# A helical minibinder against a bacterial rhodanese domain

The starting design was a 66-residue minibinder modelled with two helices lying against a bacterial rhodanese domain-containing protein.

Target: MGKKVQEMLDNANQRVPKVEVNQAMEWMNDGNTVFVDVRSKDAVRDSGLVRGAVHAERGMIEFFADQEHALGKPELKPAKRVVLYCAAGGQAALAGATLLDMGYENVHNLGSFQGWKDAGGEVENP

Starting binder: SSYGPTEEELAEELLELDVELYEVNQEILRNNPPSERDFERQPELMRRASAVDRELIAAQRARRAA

Folding the sequences together gives this model.
Amino acid sequence: MGKKVQEMLDNANQRVPKVEVNQAMEWMNDGNTVFVDVRSKDAVRDSGLVRGAVHAERGMIEFFADQEHALGKPELKPAKRVVLYCAAGGQAALAGATLLDMGYENVHNLGSFQGWKDAGGEVENP
Amino acid sequence: SSYGPTEEELAEELLELDVELYEVNQEILRNNPPSERDFERQPELMRRASAVDRELIAAQRARRAA
Repeated sequence: MGKKVQEMLDNANQRVPKVEVNQAMEWMNDGNTVFVDVRSKDAVRDSGLVRGAVHAERGMIEFFADQEHALGKPELKPAKRVVLYCAAGGQAALAGATLLDMGYENVHNLGSFQGWKDAGGEVENP
Repeated sequence: SSYGPTEEELAEELLELDVELYEVNQEILRNNPPSERDFERQPELMRRASAVDRELIAAQRARRAA
């Protein structure tokens, strides 16, 4: 992995706090938390996603997270608590740093979708 | 002489593509209209990232099944 990518990942990991699955499960039902799946469309179709999650592919998230962009997703609001996850954890950290740069106030890295499932987290089909 | 990519190599490739997509997306948002290069390159990078992501998930499943 290149130096630039590693440096960006290290920085993102310091800026975006990790959250344990059990804590994220408690937040899921608090009415102010948005789970965001940054995996590909094919991955979500093949495996499902976290119950109620917004699907916002990492490669498109800048457009989906911009409330003024035509592609903006209304569920993604800067004042919400946002919990991101991906396949391996690194993408969620990078996406989380991008959201912080865009003015999101409360952003957390859940890590992998598999970790959510292993802990007994609720999943739904897209 | 090479084997197919490992789970670690796939994860690293995906992060490299994510950084490229971040940079291209920033240029698209900064410019009005976006450059032809960025407009064409963005969906190409998305296709590559999708393919790598599928391989990564398959590798993870294979590891867990072993």

Binder helix 1 ran from the target's N-terminal helix, past Q91, to G59 and F63. Helix 2 reached the target's loops around G59, S40 and A87. However believable they look, the structures and binding effects here are predictions, not measurements. Each variant was built on the template, the best design up to that point, and compared with it.

## The target's N-terminal helix and the interface edges

With V19->A + L29->I, computed binding went down sharply. Binder V19 had rested on target V5 and M8, whereas alanine reached only M8, and binder Y22 lost its M8 contact. I29 still met target F63, as leucine had. Thinner hydrophobic packing is a plausible cause, though neither swap was tested alone.

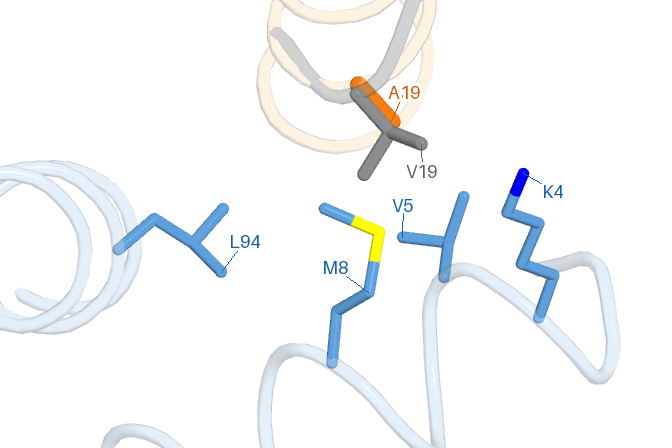
V19->A near target K4, V5, M8 and L94, with the old side chain gray, the new one orange and target residues blue. In every panel, a dashed line is a polar contact in that particular model; the description keeps to bonds found in a majority of the models.

A49->Y, on helix 2, sent computed binding down. The alanine had no steady contact, and the tyrosine only grazed target R58 and Q91. Binder D18 traded its hydrogen bond to Q91 for a salt bridge to R58 and contact with target L94, while binder L15 left Q91. The ring seemed to disturb its neighbours while adding little.

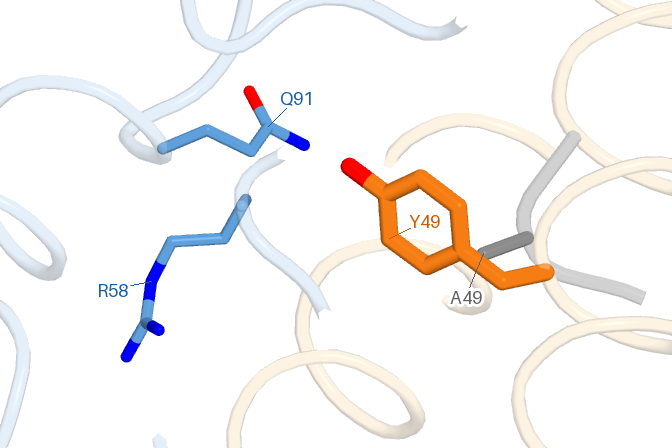
A49->Y beside target R58 and Q91.

Computed binding went far down for E23->N + I57->K, and the variant could not be placed reliably on the target. Binder E23 had formed a salt bridge with target K4, and binder I57 had leaned on target A43. Removing a charge pair or putting lysine near target R39 could each be responsible.

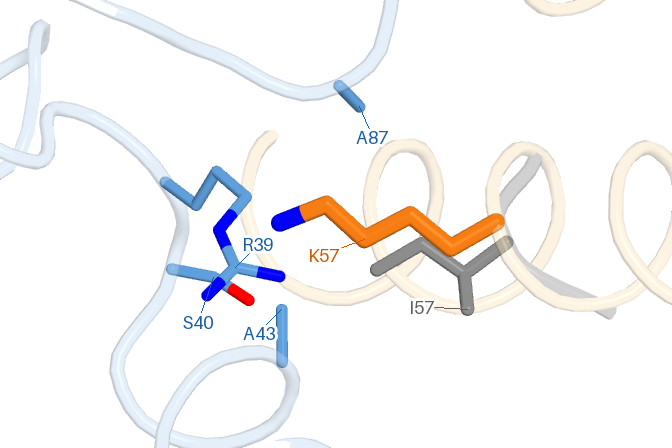
I57->K, overlaid on the template's pose, with target R39, S40, A43 and A87.

L15->P + R64->A also took computed binding down steeply, leaving no dependable pose. Binder L15 had nestled against target M1, G90 and Q91, and binder R64 had touched target Q114 and paired with D118. Proline tends to break a helix and alanine cannot form a salt bridge, so both were suspects.

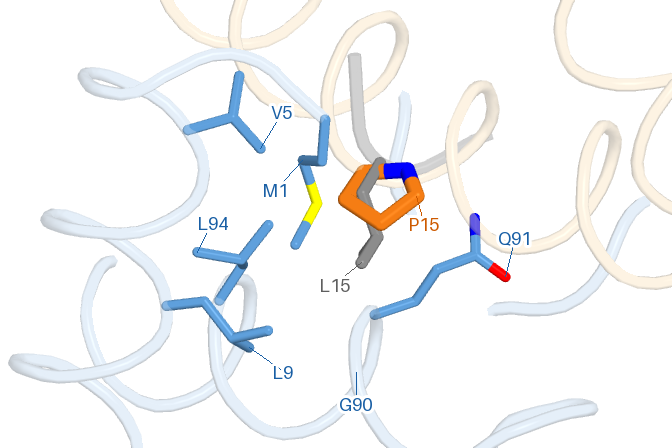
L15->P, overlaid on the template's pose, among target M1, V5, L9, G90, Q91 and L94.

## The G59 loop and the face of helix 1

After the single swap N25->T, computed binding went down heavily and the pose became uncertain. Binder N25 had hydrogen-bonded to the target's G59 backbone and to E62, while lying against E62 and F63. Threonine is shorter, branched and less comfortable in a helix, so it probably could not reproduce the amide's bonds.

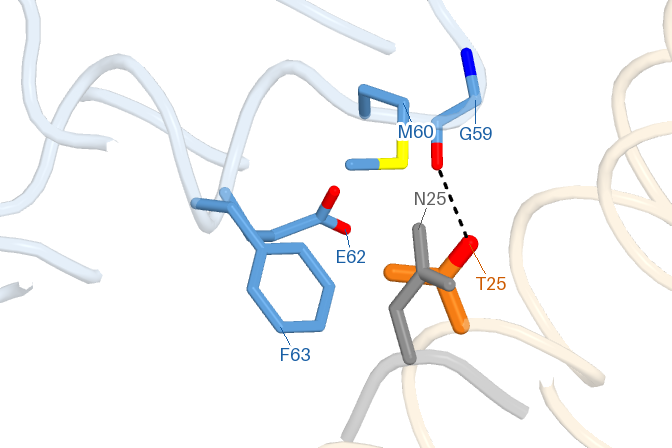
N25->T next to target G59, M60, E62 and F63.

For E12->D + Q42->R, computed binding went down a long way. Binder D12 still touched target M1 but lacked the glutamate's hydrogen bond to its backbone, perhaps for want of reach. Binder R42 kept the glutamine's bond to the target's G59 backbone. Elsewhere, binder L21 came off G59 and binder L56 settled onto target A87. The effects of the two swaps could not be separated.

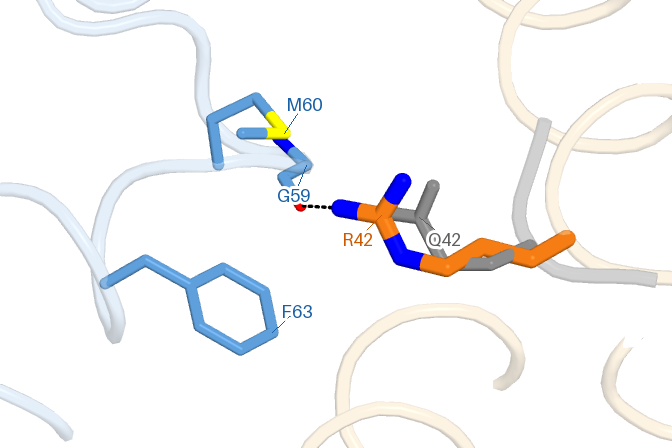
Q42->R with target G59, M60 and F63.

V19->E + L29->K drove computed binding far down, with no trustworthy pose. Binder V19 had covered target V5 and M8, and binder L29 had covered target F63. Burying charges against such nonpolar surfaces is usually costly, and either swap might have been enough.

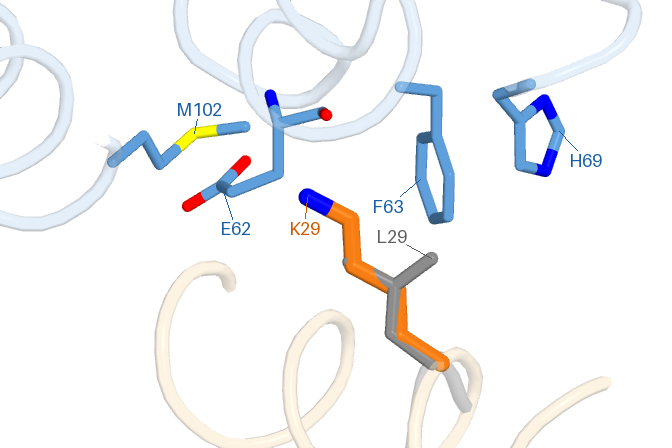
L29->K, overlaid on the template's pose, near target E62, F63, H69 and M102.

Under L15->P + L56->R, computed binding went down drastically, again without a clear pose. Binder L56 had only brushed target A87 and A88, whereas binder L15 had sat firmly on target M1, G90 and Q91. Proline was common to two steep drops, which suggested helix disruption without clearing the arginine.

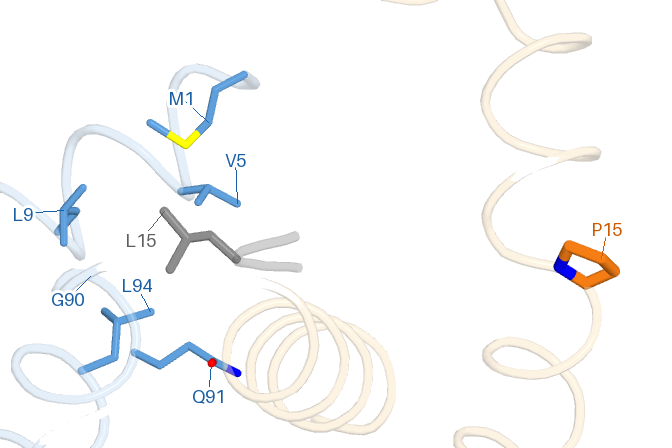
L15->P, overlaid on the template's pose, facing target M1, V5, L9, G90, Q91 and L94.

Y22->E alone brought computed binding down sharply, and no convincing complex emerged. The binder's tyrosine had lain on target M8. Glutamate offered no ring for the methionine and may have been repelled by nearby target E62 and D101.

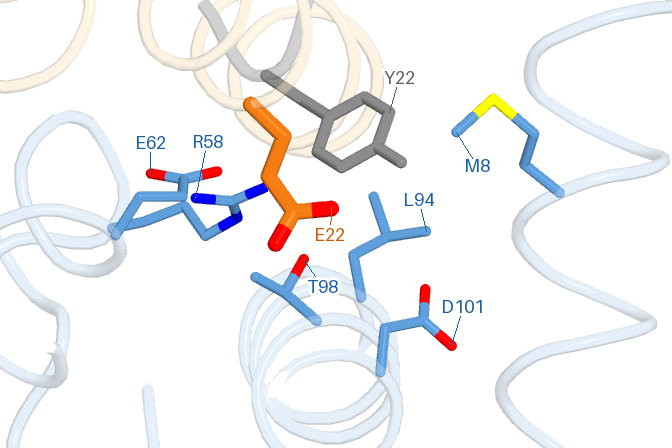
Y22->E, overlaid on the template's pose, with target M8, R58, E62, L94, T98 and D101.

## Around R58, Q91 and M8

Computed binding went down with A11->V + L21->F. Binder V11 pressed on target A88, which alanine had scarcely reached, and F21 sat on target G59 as leucine had. Binder D18 gave up its hydrogen bond to target Q91 and engaged R58 and L94. Binder E16 lost its bond to the target's G2 backbone, and Y22 left target M8. The added bulk may have nudged helix 1 out of place.

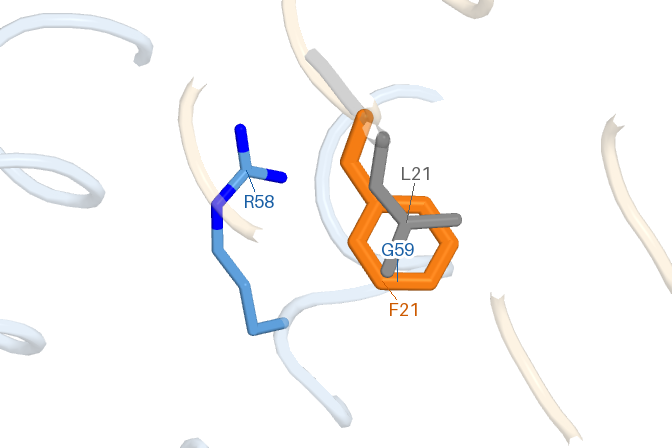
L21->F against target R58 and G59.

D18->S made computed binding go up, and this variant became the template. Like the aspartate, the binder's serine touched target R58 and hydrogen-bonded to Q91, though it no longer packed against Q91. The contacts alone did not explain the gain. A small neutral group may be cheaper to bury there than a carboxylate.

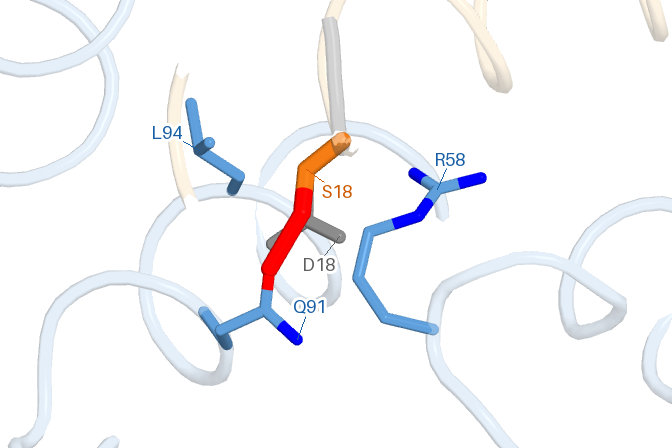
D18->S with target R58, Q91 and L94.

When A49->Y was tried on this template, computed binding went down. The binder's tyrosine now lay against target R58, where alanine had made no lasting contact, and new contacts formed with target T98 and D46. However, binder L14 left target Q91, D53 lost its bond to the target's S40 backbone, and R64 left target Q114. On both templates, a ring here appeared to displace existing contacts.

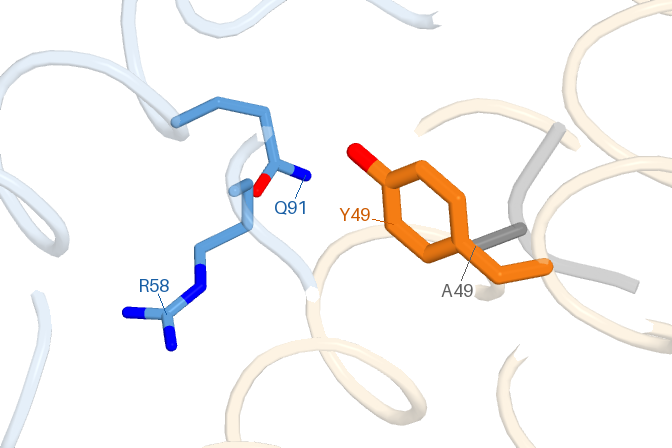
A49->Y near target R58 and Q91.

With L15->F, computed binding went down. In this template, binder L15 touched target M1, G90 and L94. Phenylalanine kept G90 and L94 but exchanged M1 for V5 and L9. Binder Y22 gained target T98, while E16 lost its bond to the target's G2 backbone. The larger ring may have pushed the target's N-terminus aside.

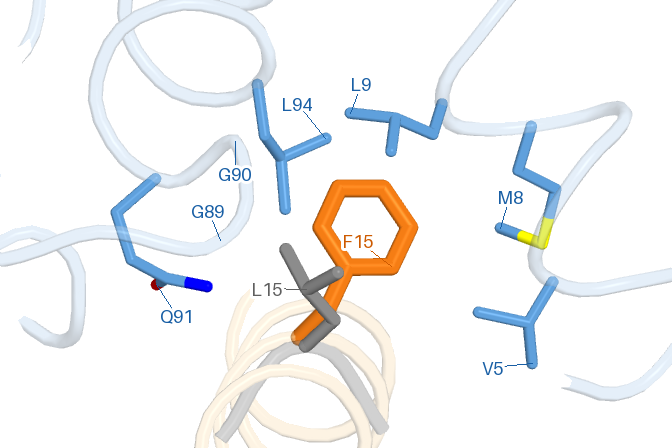
L15->F among target V5, M8, L9, G89, G90, Q91 and L94.

Y22->W left computed binding essentially level, so the tyrosine stayed. The binder's tryptophan retained the contact with target M8 and extended to T98. Taken with the glutamate variant, this suggested that the site suited an aromatic ring but did not reward a larger one.

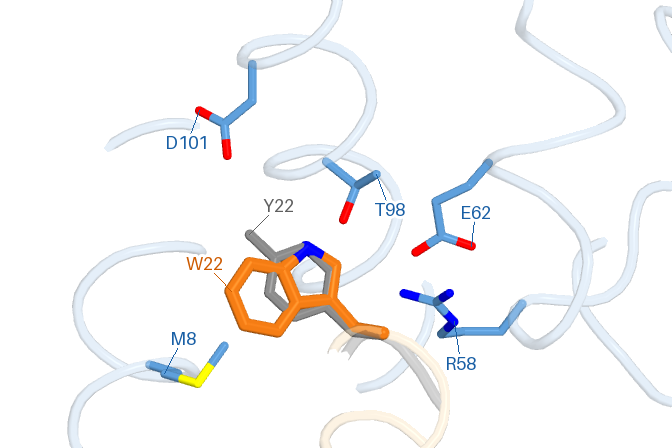
Y22->W beside target M8, R58, E62, T98 and D101.

## Helix 2 along the S40 and A87 loops

For L56->M, computed binding went down. Binder L56 sat against target A87 in this template, and methionine hardly reached it. Binder R54 switched its salt bridge from target D42 to D46, and R61 bonded to the D46 backbone. The branched leucine probably seated this stretch of helix better than the flexible methionine did.

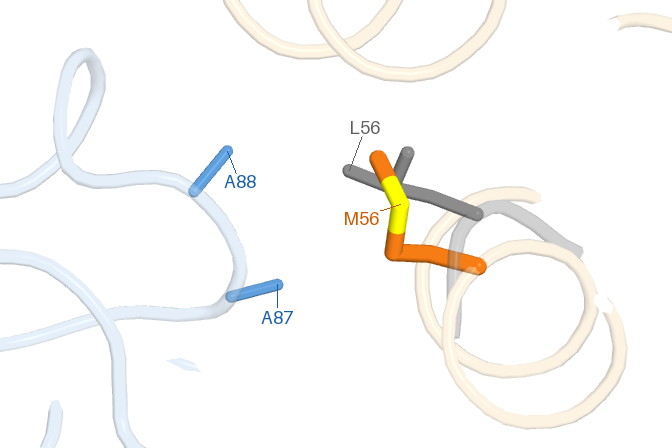
L56->M with target A87 and A88.

Computed binding held roughly steady with N31->R + Q60->M, which was not kept. Binder position 31, in a loop, had no stable target contact either way. Binder M60 replaced the glutamine's hydrogen bond to the target's A87 backbone with packing on A88. Binder L15 gained target L9 while E16 lost its bond to target G2, so gains and losses may have cancelled.

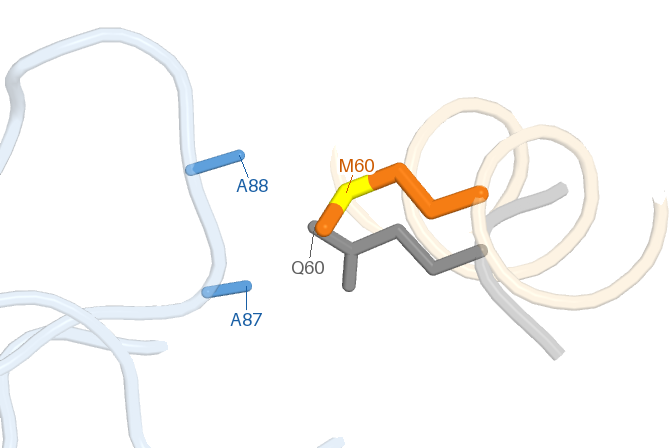
Q60->M next to target A87 and A88.

With D53->E + Q60->M, computed binding went up, and both swaps entered the template. Binder E53 kept the aspartate's hydrogen bonds to the backbone and side chain of target S40, and also reached R39. Binder M60 lost the glutamine's bond and only skimmed target A87 and A88, while I57 left target A43. Since the previous M60 variant had been neutral, the longer acid approaching a positive residue was the likelier cause, though it was never tested alone.

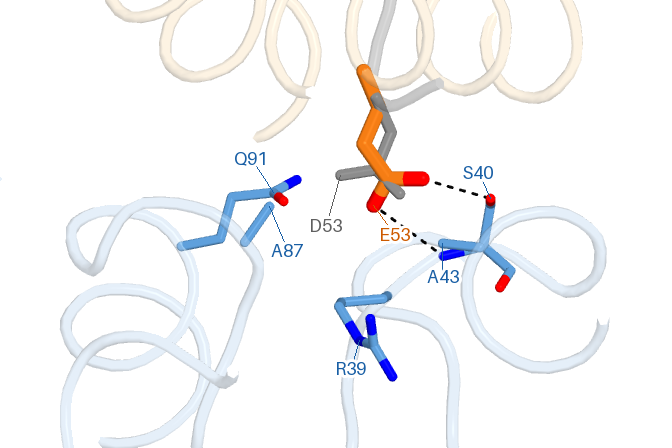
D53->E with target R39, S40, A43, A87 and Q91.

S50->A moved computed binding neither up nor down appreciably, and the template stood. The binder's serine had been at the fringe of target S40 and D42, and alanine just brushed S40. The hydroxyl apparently contributed little.

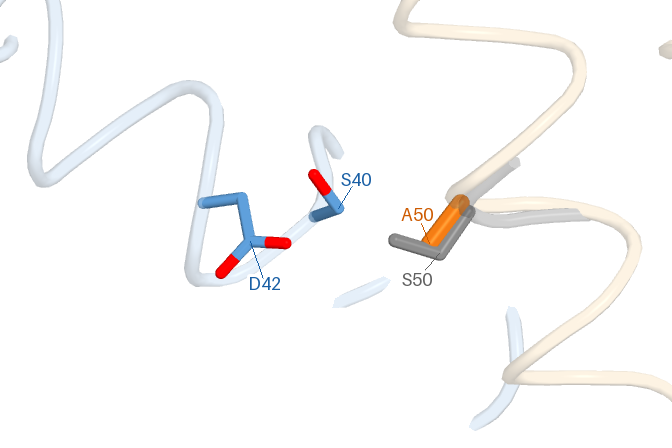
S50->A near target S40 and D42.

## What this target wants from a binder

The best design carried D18->S + D53->E + Q60->M. Its computed binding was far above the start's, and its interface was predicted with confidence.

Final binder: SSYGPTEEELAEELLELSVELYEVNQEILRNNPPSERDFERQPELMRRASAVERELIAAMRARRAA

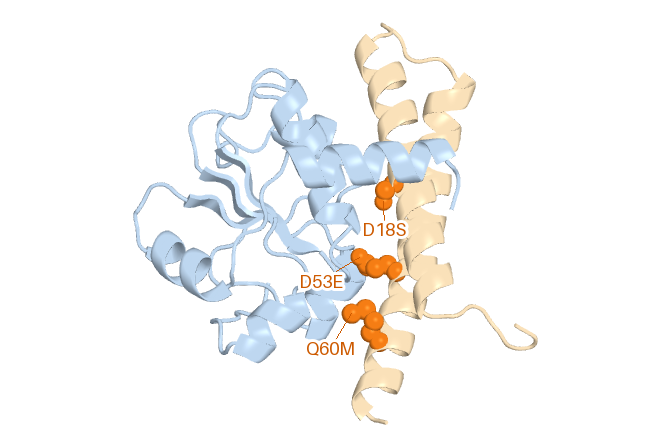
The final complex, with the target pale blue, the binder pale orange and side chains that differ from the start as orange spheres.

On binder helix 1, the predictions favor leucine at 15 against target M1, G90 and Q91, and an aromatic at 22 over M8. They favor asparagine at 25 for target G59 and E62, and a small, neutral serine at 18 for Q91. Binder V19 and L29 supplied nonpolar cover for target V5, M8 and F63, although they were only ever swapped together.

On helix 2, the predictions favor a small residue at 49, leucine over methionine at 56, and probably glutamate at 53 beside target R39 and S40. Positions 31, 50 and 60 looked tolerant. The final model also kept binder E12 and Q42 bonded to the target's backbone, and binder E23, R54 and R64 paired with target K4, D42 and D118, though their individual worth remained unknown.

The predictions argue against charges on the hydrophobic face of helix 1, proline within that helix, threonine at 25, and bulky rings at 15 or 49.